The target is N-alpha-acetyltransferase 40 from Pneumocystis.

Target sequence: MDLKKDNIAKIANSLCLNDLRNLMPYDKIYNYKNDDIYEVELFDMKNIKEKDIYYCFCLVKENLEEMYKRSSFGWSSRRKLKEMKAKNTKYIIIRKEKKQDIIGFLSYQIVTEVGEHVIYCYEIQVLQAYRGFGVGYNLMKIMEILGLKLGLQKVMLTVFNCNISALRFYEKMG

Starting nanobody, numbered sequentially along the chain: QVQLQESGGGLVQAGGSLRLSCAASGSGFRILAMGWYRQAPGKQREFVAISADDLTDYAGSVKGRFTISRDNAKNTVYLQMNSLEPEDTAVYYCNVFTTSGYYWGQGTQVTVSA

Here is the predicted structure of the unmutated complex.
Amino acid sequence: MDLKKDNIAKIANSLCLNDLRNLMPYDKIYNYKNDDIYEVELFDMKNIKEKDIYYCFCLVKENLEEMYKRSSFGWSSRRKLKEMKAKNTKYIIIRKEKKQDIIGFLSYQIVTEVGEHVIYCYEIQVLQAYRGFGVGYNLMKIMEILGLKLGLQKVMLTVFNCNISALRFYEKMG
Amino acid sequence: QVQLQESGGGLVQAGGSLRLSCAASGSGFRILAMGWYRQAPGKQREFVAISADDLTDYAGSVKGRFTISRDNAKNTVYLQMNSLEPEDTAVYYCNVFTTSGYYWGQGTQVTVSA
């Protein structure tokens, strides 16, 4: 049976990691400008290494800390890291081939919002040296294709005053 | 370009202690995190500890025995290794995550005899 509208988020959230990985549209990205090959991998919270969440957190801090500090919300490294470890979070991580170097990531959750089953991008960040090579575009494209294959109704970005960097990136793509 | 200078390795008996250090130098980057990895003969490189902002994390096998610390003024990370066991024998690598990418030290040998 195909995913039904009534159960879509529940079914999507019940899939094991291997089933989710089988929905990935691709697992490598060529950068023809410099002949780099990037590897793409999806993780759930059970399978992601905690150290990799810390590297992803460092990208968030570098890109967003100053914006958070200028907002009424402020910045707390402990609060942000706790948010990034929420149980239902999935990570799409891009690395240089045959290396452990994370160069970008996207985190998402599948939730029900006002009666709609959506895939929500909570974070999307790219290491400064790797911007302009399609890393962010491919992260978003992969998430959108996953949402389509899962039968989800919308792709949404979680927008907080403090998450302006991710919003601007979406606006450029969209 | 980032250059890393590691020191502090050596031979120690089980139950002993060592302190590793790794100083980062160079220009054109900001340091986002510093950490330690290790590789025993015939095994893959494994995570040991990371210091990012005011947060730290450790591999389960070293938690409670190892302490990572930083001196941001000197761009130097330390690993205090206490209660060493023969299973801690490995080449230890400094890892520095920066806005320009990841950098690895040359490695320093730690040998723990029974």
């Amino acid at each position: 049976m195909d995913l039904k509208k009534d159960n879509i988020a529940k079914i999507a959230n019940s899939l094991c990691l291997n089933d989710l990985r089988n929905l990935m549209p691709y697992d490598k990205i060529y950068n023809y400008k410099n002949d780099d090959i990037y590897e793409v991998e999806l993780f759930d919270m059970k399978n992601i290494k905690e150290k990799d969440i810390y590297y992803c957190f460092c990208l968030v801090k570098e890109n967003l800390e100053e914006m958070y500090k200028r907002s009424s919300f402020g910045w707390s490294s402990r609060r942000k890291l706790k948010e990034m470890k929420a149980k239902n979070t999935k990570y799409i991580i891009i690395r240089k081939e045959k290396k452990q170097d994370i160069i970008g990531f996207l985190s998402y959750q599948i939730v029900t919002e006002v009666g709609e089953h959506v895939i929500y991008c909570y974070e999307i960040q790219v290491l400064q040296a790797y911007r302009g090579f399609g890393v962010g575009y491919n992260l978003m494209k992969i998430m959108e294709i996953l949402g389509l294959k899962l039968g989800l109704q919308k792709v949404m970005l979680t927008v907080f005053n403090c998450n302006i960097s991710a919003l601007r990136f979406y606006e450029k793509m969209g | 370009q980032v250059q890393l200078q590691e020191s502090g390795g050596g031979l120690v008996q089980a139950g002993g202690s060592l302190r590793l250090s790794c100083a980062a130098s160079g220009s054109g980057f900001r340091i986002l995190a510093m950490g330690w990895y290790r590789q025993a003969p015939g095994k893959q490189r494994e995570f040991v500890a990371i210091s990012a902002d005011d947060l730290t994390d450790y591999a389960g096998s070293v938690k409670g025995r190892f302490t990572i610390s930083r001196d941001n003024a000197k761009n130097t990370v330390y690993l205090q290794m206490n209660s060493l066991e023969p299973e801690d024998t490995a080449v230890y690598y400094c890892n520095v995550f920066t806005t320009s990418g990841y950098y690895w030290g040359q490695g320093t040998q730690v040998t723990v005899s029974a």

All structures and binding effects described here are computed predictions, not laboratory measurements.

## Variant 1: R30L/D54Y

In the starting binder, R30 of CDR1 forms a salt bridge with target E62, while D54 of CDR2 only grazes target S77. The double mutation R30L/D54Y ranks higher and becomes the running best.

The pose shifts, and L30 has no lasting contact, but the binder's new Y54 lies against target Y54, S77, R78 and L81. The added aromatic surface may outweigh the lost salt bridge, although this variant cannot separate the two mutations.

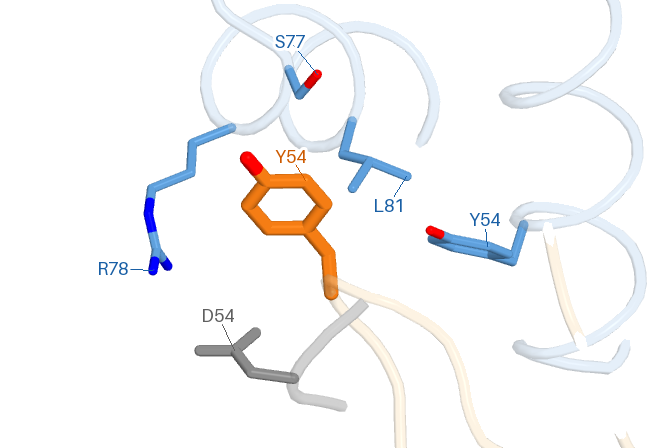
D54Y beside target Y54, S77, R78 and L81, with the old binder overlaid on the new pose (old side chain gray, new orange, target residues blue). In every panel, a dashed line is a polar contact in that particular model; some don't hold up in repeat predictions, and the text doesn't count them.

## Variant 2: L55S

L55S puts a small polar group in place of a CDR2 leucine that currently rests against target E50, K51 and Y54. The variant is predicted to bind much more weakly and is set aside.

No reliable pose emerges, so its contacts are unknown. Serine probably offers too little nonpolar surface to cover this part of the target helix.

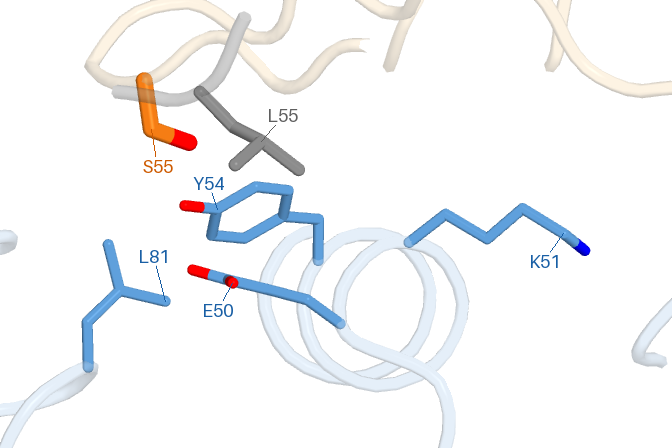
L55S with target E50, K51, Y54 and L81.

## Variant 3: F97R

Binder F97, in CDR3, sits on target Y55, C58 and L127. With F97R, the design ranks far below the running best, so phenylalanine stays.

The binder can no longer be placed with confidence. These target residues form a largely hydrophobic patch, where burying a charged guanidinium group is likely to be costly.

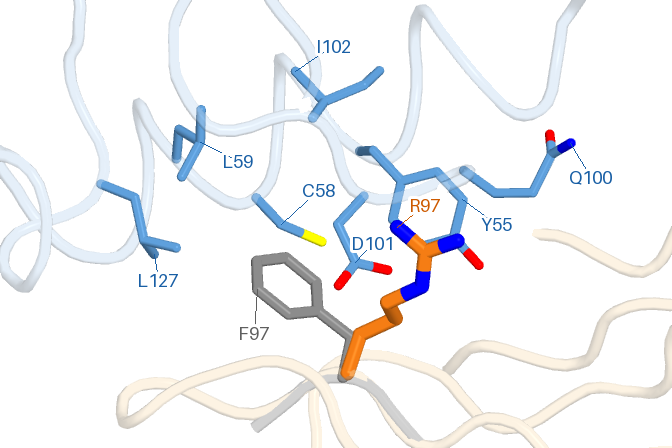
F97R overlaid on the earlier pose, among target residues including Y55, C58, L59 and L127.

## Variant 4: F97M

F97M exchanges the same ring, on target Y55, C58 and L127, for a flexible thioether chain. This is expected to be a much stronger binder, and it becomes the running best.

M97 keeps target Y55 and C58 and reaches L59 instead of L127. Elsewhere, binder framework residue Y37 regains a hydrogen bond to target Y55 that was lost in variant 1. Methionine plausibly follows the shape of the patch better than a rigid ring while remaining nonpolar.

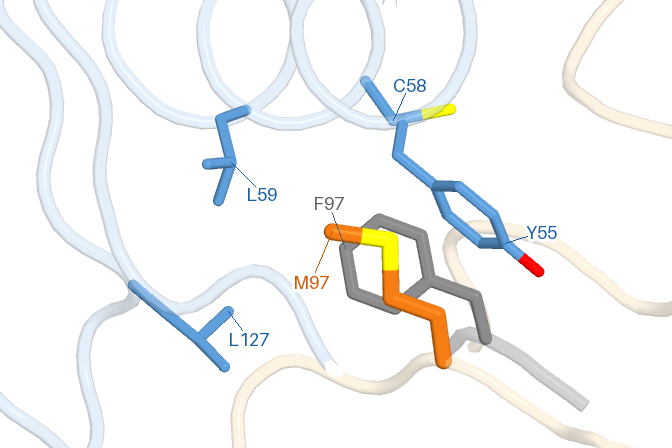
F97M with target Y55, C58, L59 and L127.

## Variant 5: L32V

In CDR1, binder L32 leans on target E62, and L32V shortens it by one carbon. Predicted binding is much weaker, and leucine is retained.

There is no dependable pose to inspect. Valine may fall short of the target, or its branching next to the backbone may disturb the loop.

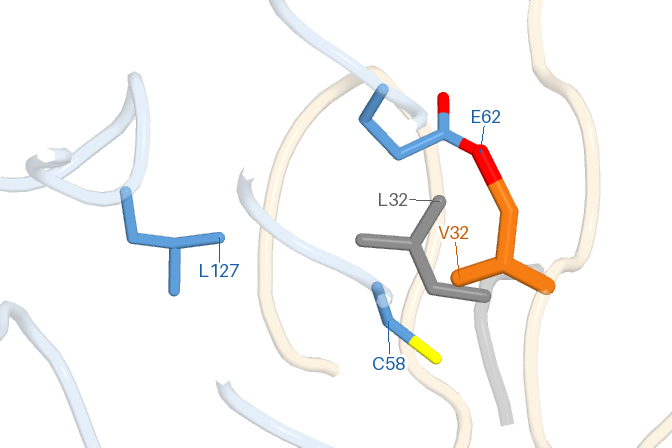
L32V near target C58, E62 and L127.

## Variant 6: M97V

M97V places a short, branched residue where the binder's methionine meets target Y55, C58 and L59. It ranks far lower, leaving the running best unchanged.

The prediction settles on no convincing complex. Since phenylalanine and methionine are both accommodated here, the position seems to need reach as well as hydrophobicity.

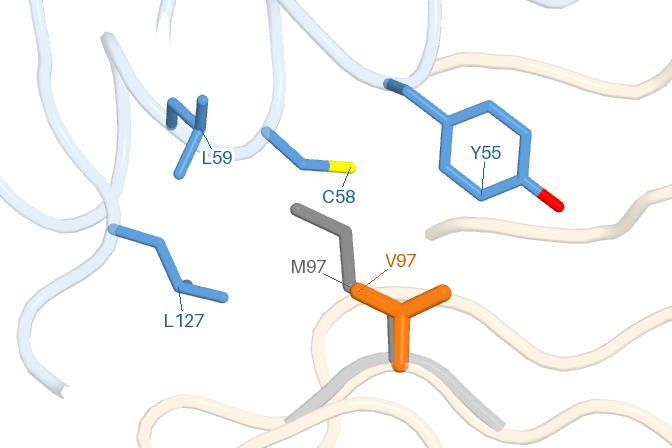
M97V overlaid on the earlier pose, with target Y55, C58, L59 and L127.

## Variant 7: L30R

Binder L30 makes only glancing contact with target E62, and L30R restores the starting arginine. The variant is predicted to bind more tightly and is carried forward.

The salt bridge with E62 returns, with no other change in contacts, so charge pairing is the likely cause. This also suggests that variant 1 owes its gain to D54Y: a helpful mutation can mask a harmful partner.

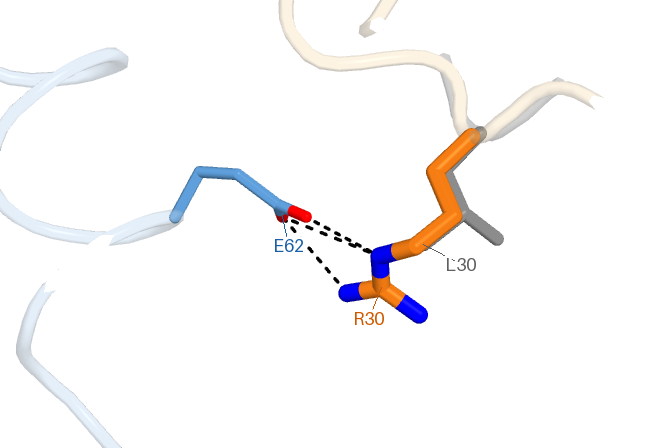
L30R beside target E62.

## Variant 8: Y102G

Binder Y102, in CDR3, nestles among target Y55, D101, I102 and L127 and hydrogen-bonds to the I102 backbone. Y102G removes the side chain entirely. The result is expected to be a much weaker binder and is dropped.

No trustworthy pose remains. Losing both the ring and its hydroxyl probably removes an anchor, and glycine may also loosen the loop.

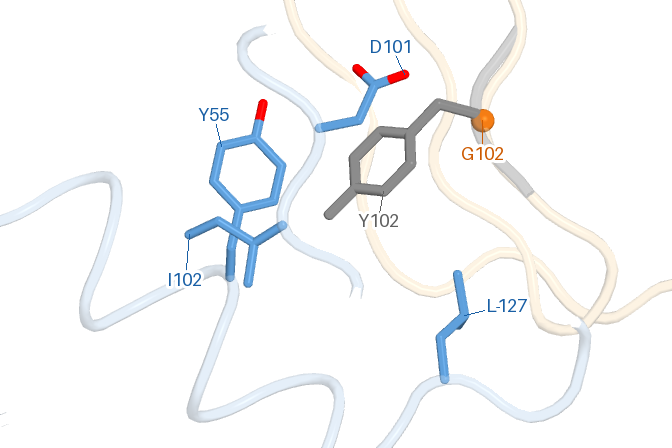
Y102G overlaid on the earlier pose, with target Y55, D101, I102 and L127.

## Variant 9: L32N

L32N replaces the CDR1 leucine lying against target E62 with a polar amide of similar shape. It ranks lower than the running best and is not kept.

N32 touches target C58 and forms a hydrogen bond with E62. That bond may not repay the cost of stripping water from the amide. Taken with L32V, this suggests that both leucine's shape and its nonpolar character matter.

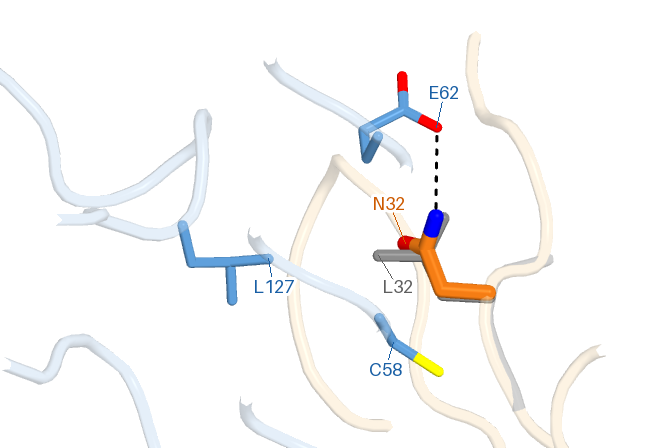
L32N with target C58, E62 and L127.

## Variant 10: Y102F

Y102F removes just the hydroxyl from the binder tyrosine that contacts target Y55, D101, I102 and L127 and bonds to the I102 backbone. The variant is predicted to bind more weakly, so tyrosine stays.

F102 still meets target Y55, D101 and I102, but the hydrogen bond and the L127 contact disappear. Binder D53 also loses its hydrogen bond to target S77. The penalty is milder than with glycine, which implies that ring and hydroxyl each contribute.

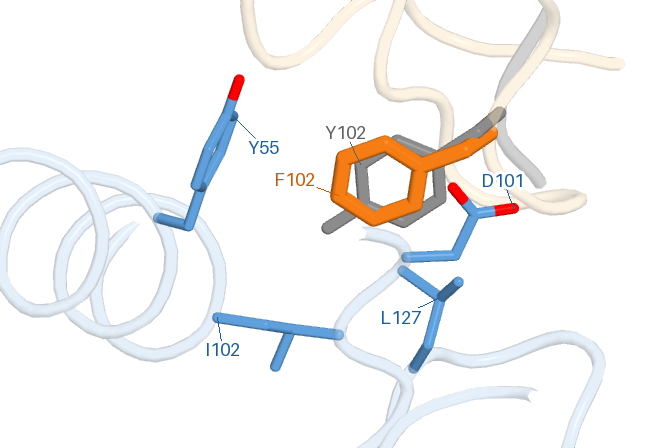
Y102F among target Y55, D101, I102 and L127.

## Variant 11: G101W

Binder G101, in CDR3, just brushes target L127 and A129. G101W installs the largest side chain there. The design ranks far lower and is discarded.

W101 rests on target A129, whose backbone hydrogen bond switches from binder T99 to S100. The contacts alone do not explain so large a drop, but the switch hints that the loop must distort to accept tryptophan.

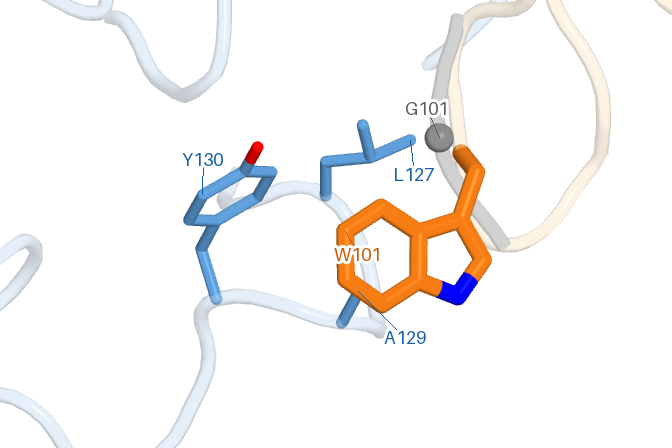
G101W beside target L127, A129 and Y130.

## Variant 12: L55D/Y102E

Binder L55 now lies against target Y54, F57 and L81, while binder Y102 occupies its site at target Y55, D101, I102 and L127. L55D/Y102E makes both acidic. A much weaker binder is expected, and neither mutation is kept.

The complex cannot be modelled reliably. Both carboxylates would face nonpolar surfaces, and target D101 might repel binder E102, but the loss cannot be assigned to either mutation alone.

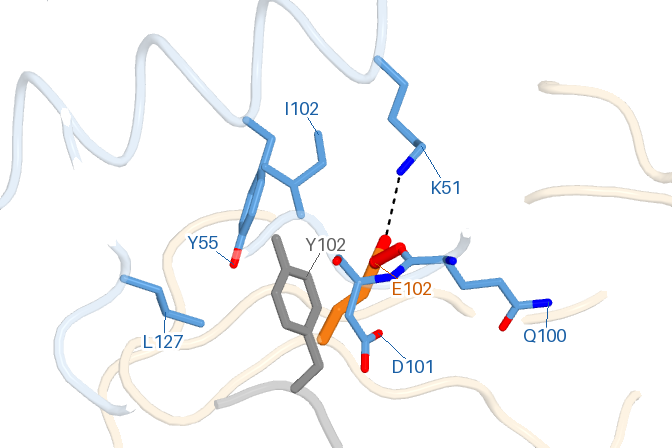
Y102E with target K51, Y55, Q100, D101, I102 and L127.

## Variant 13: Y54N/Y102M

Y54N/Y102M replaces two binder tyrosines: Y54, which covers target S77 and R78, and Y102, which meets target Y55, D101, I102 and L127. The pair ranks lower, and the running best stands.

N54 hardly reaches target S77. M102 retains target Y55 and D101 but lacks the hydrogen bond to I102. Both sites lose contact, so either or both could be responsible.

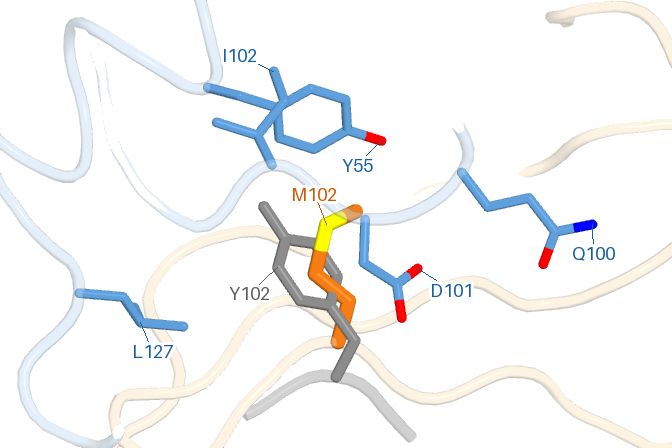
Y102M with target Y55, Q100, D101, I102 and L127.

## Variant 14: L55I

L55I moves the branch point of the CDR2 leucine that touches target Y54, F57 and L81. Predicted binding is essentially unchanged, and the running best keeps leucine.

I55 holds on to target Y54 and F57 but not L81. Given the result with serine, this position appears to need hydrophobic bulk while allowing some freedom of shape.

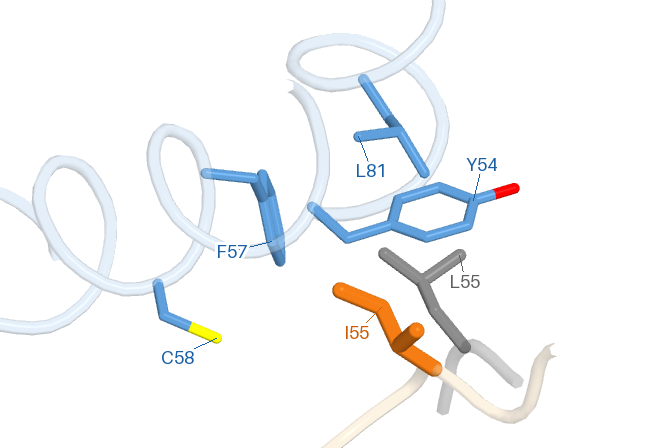
L55I near target Y54, F57, C58 and L81.

## Variant 15: D57G

Binder D57, in CDR2, contacts target E50 and Y54 and hydrogen-bonds to the backbone of target K51. D57G deletes its side chain. The variant is predicted to bind more tightly and becomes the running best.

G57 only skims target Y54, but its neighbours adjust. Binder A52 meets target F57 and binder Y54 bonds to the target R78 backbone, although binder D53 loses its salt bridge with target K61. Removing a negative charge beside target E50 may relieve repulsion, and glycine may let the loop settle differently.

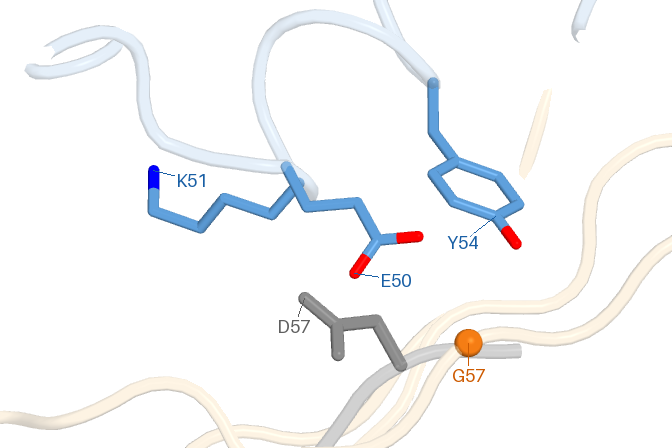
D57G with target E50, K51 and Y54.

## The overall best design

Variant 15 is the overall best. It carries D54Y/D57G/F97M, ranks far higher than the starting nanobody and has a confidently predicted interface.

Final sequence: QVQLQESGGGLVQAGGSLRLSCAASGSGFRILAMGWYRQAPGKQREFVAISADYLTGYAGSVKGRFTISRDNAKNTVYLQMNSLEPEDTAVYYCNVMTTSGYYWGQGTQVTVSA

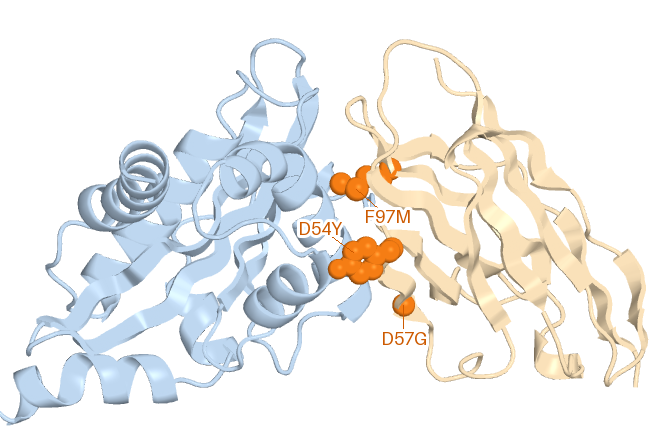
The final complex, with the target pale blue, the binder pale orange and side chains that differ from the start as orange spheres.

## What this target wants from a binder

In CDR3, the predictions favor a long, flexible, nonpolar residue at position 97, with methionine the best tried against target Y55, C58 and L59. At 102 they favor tyrosine, which supplies both a ring and a hydrogen bond to the target I102 backbone. Glycine is preferred to tryptophan at 101.

In CDR2, they favor tyrosine at 54 against target S77 and R78, leucine or isoleucine at 55 near target F57, and glycine over aspartate at 57. In CDR1, they favor arginine at 30 and leucine at 32, both meeting target E62. Binder Y37, F47, I50, N95 and T99 also line the modelled interface, but no variant tests them.

The changes to avoid, by these predictions, are shrinking the side chains at binder positions 32, 55, 97 and 102, putting charge against the hydrophobic patches, and giving up a well-fitting nonpolar contact merely to add a hydrogen bond.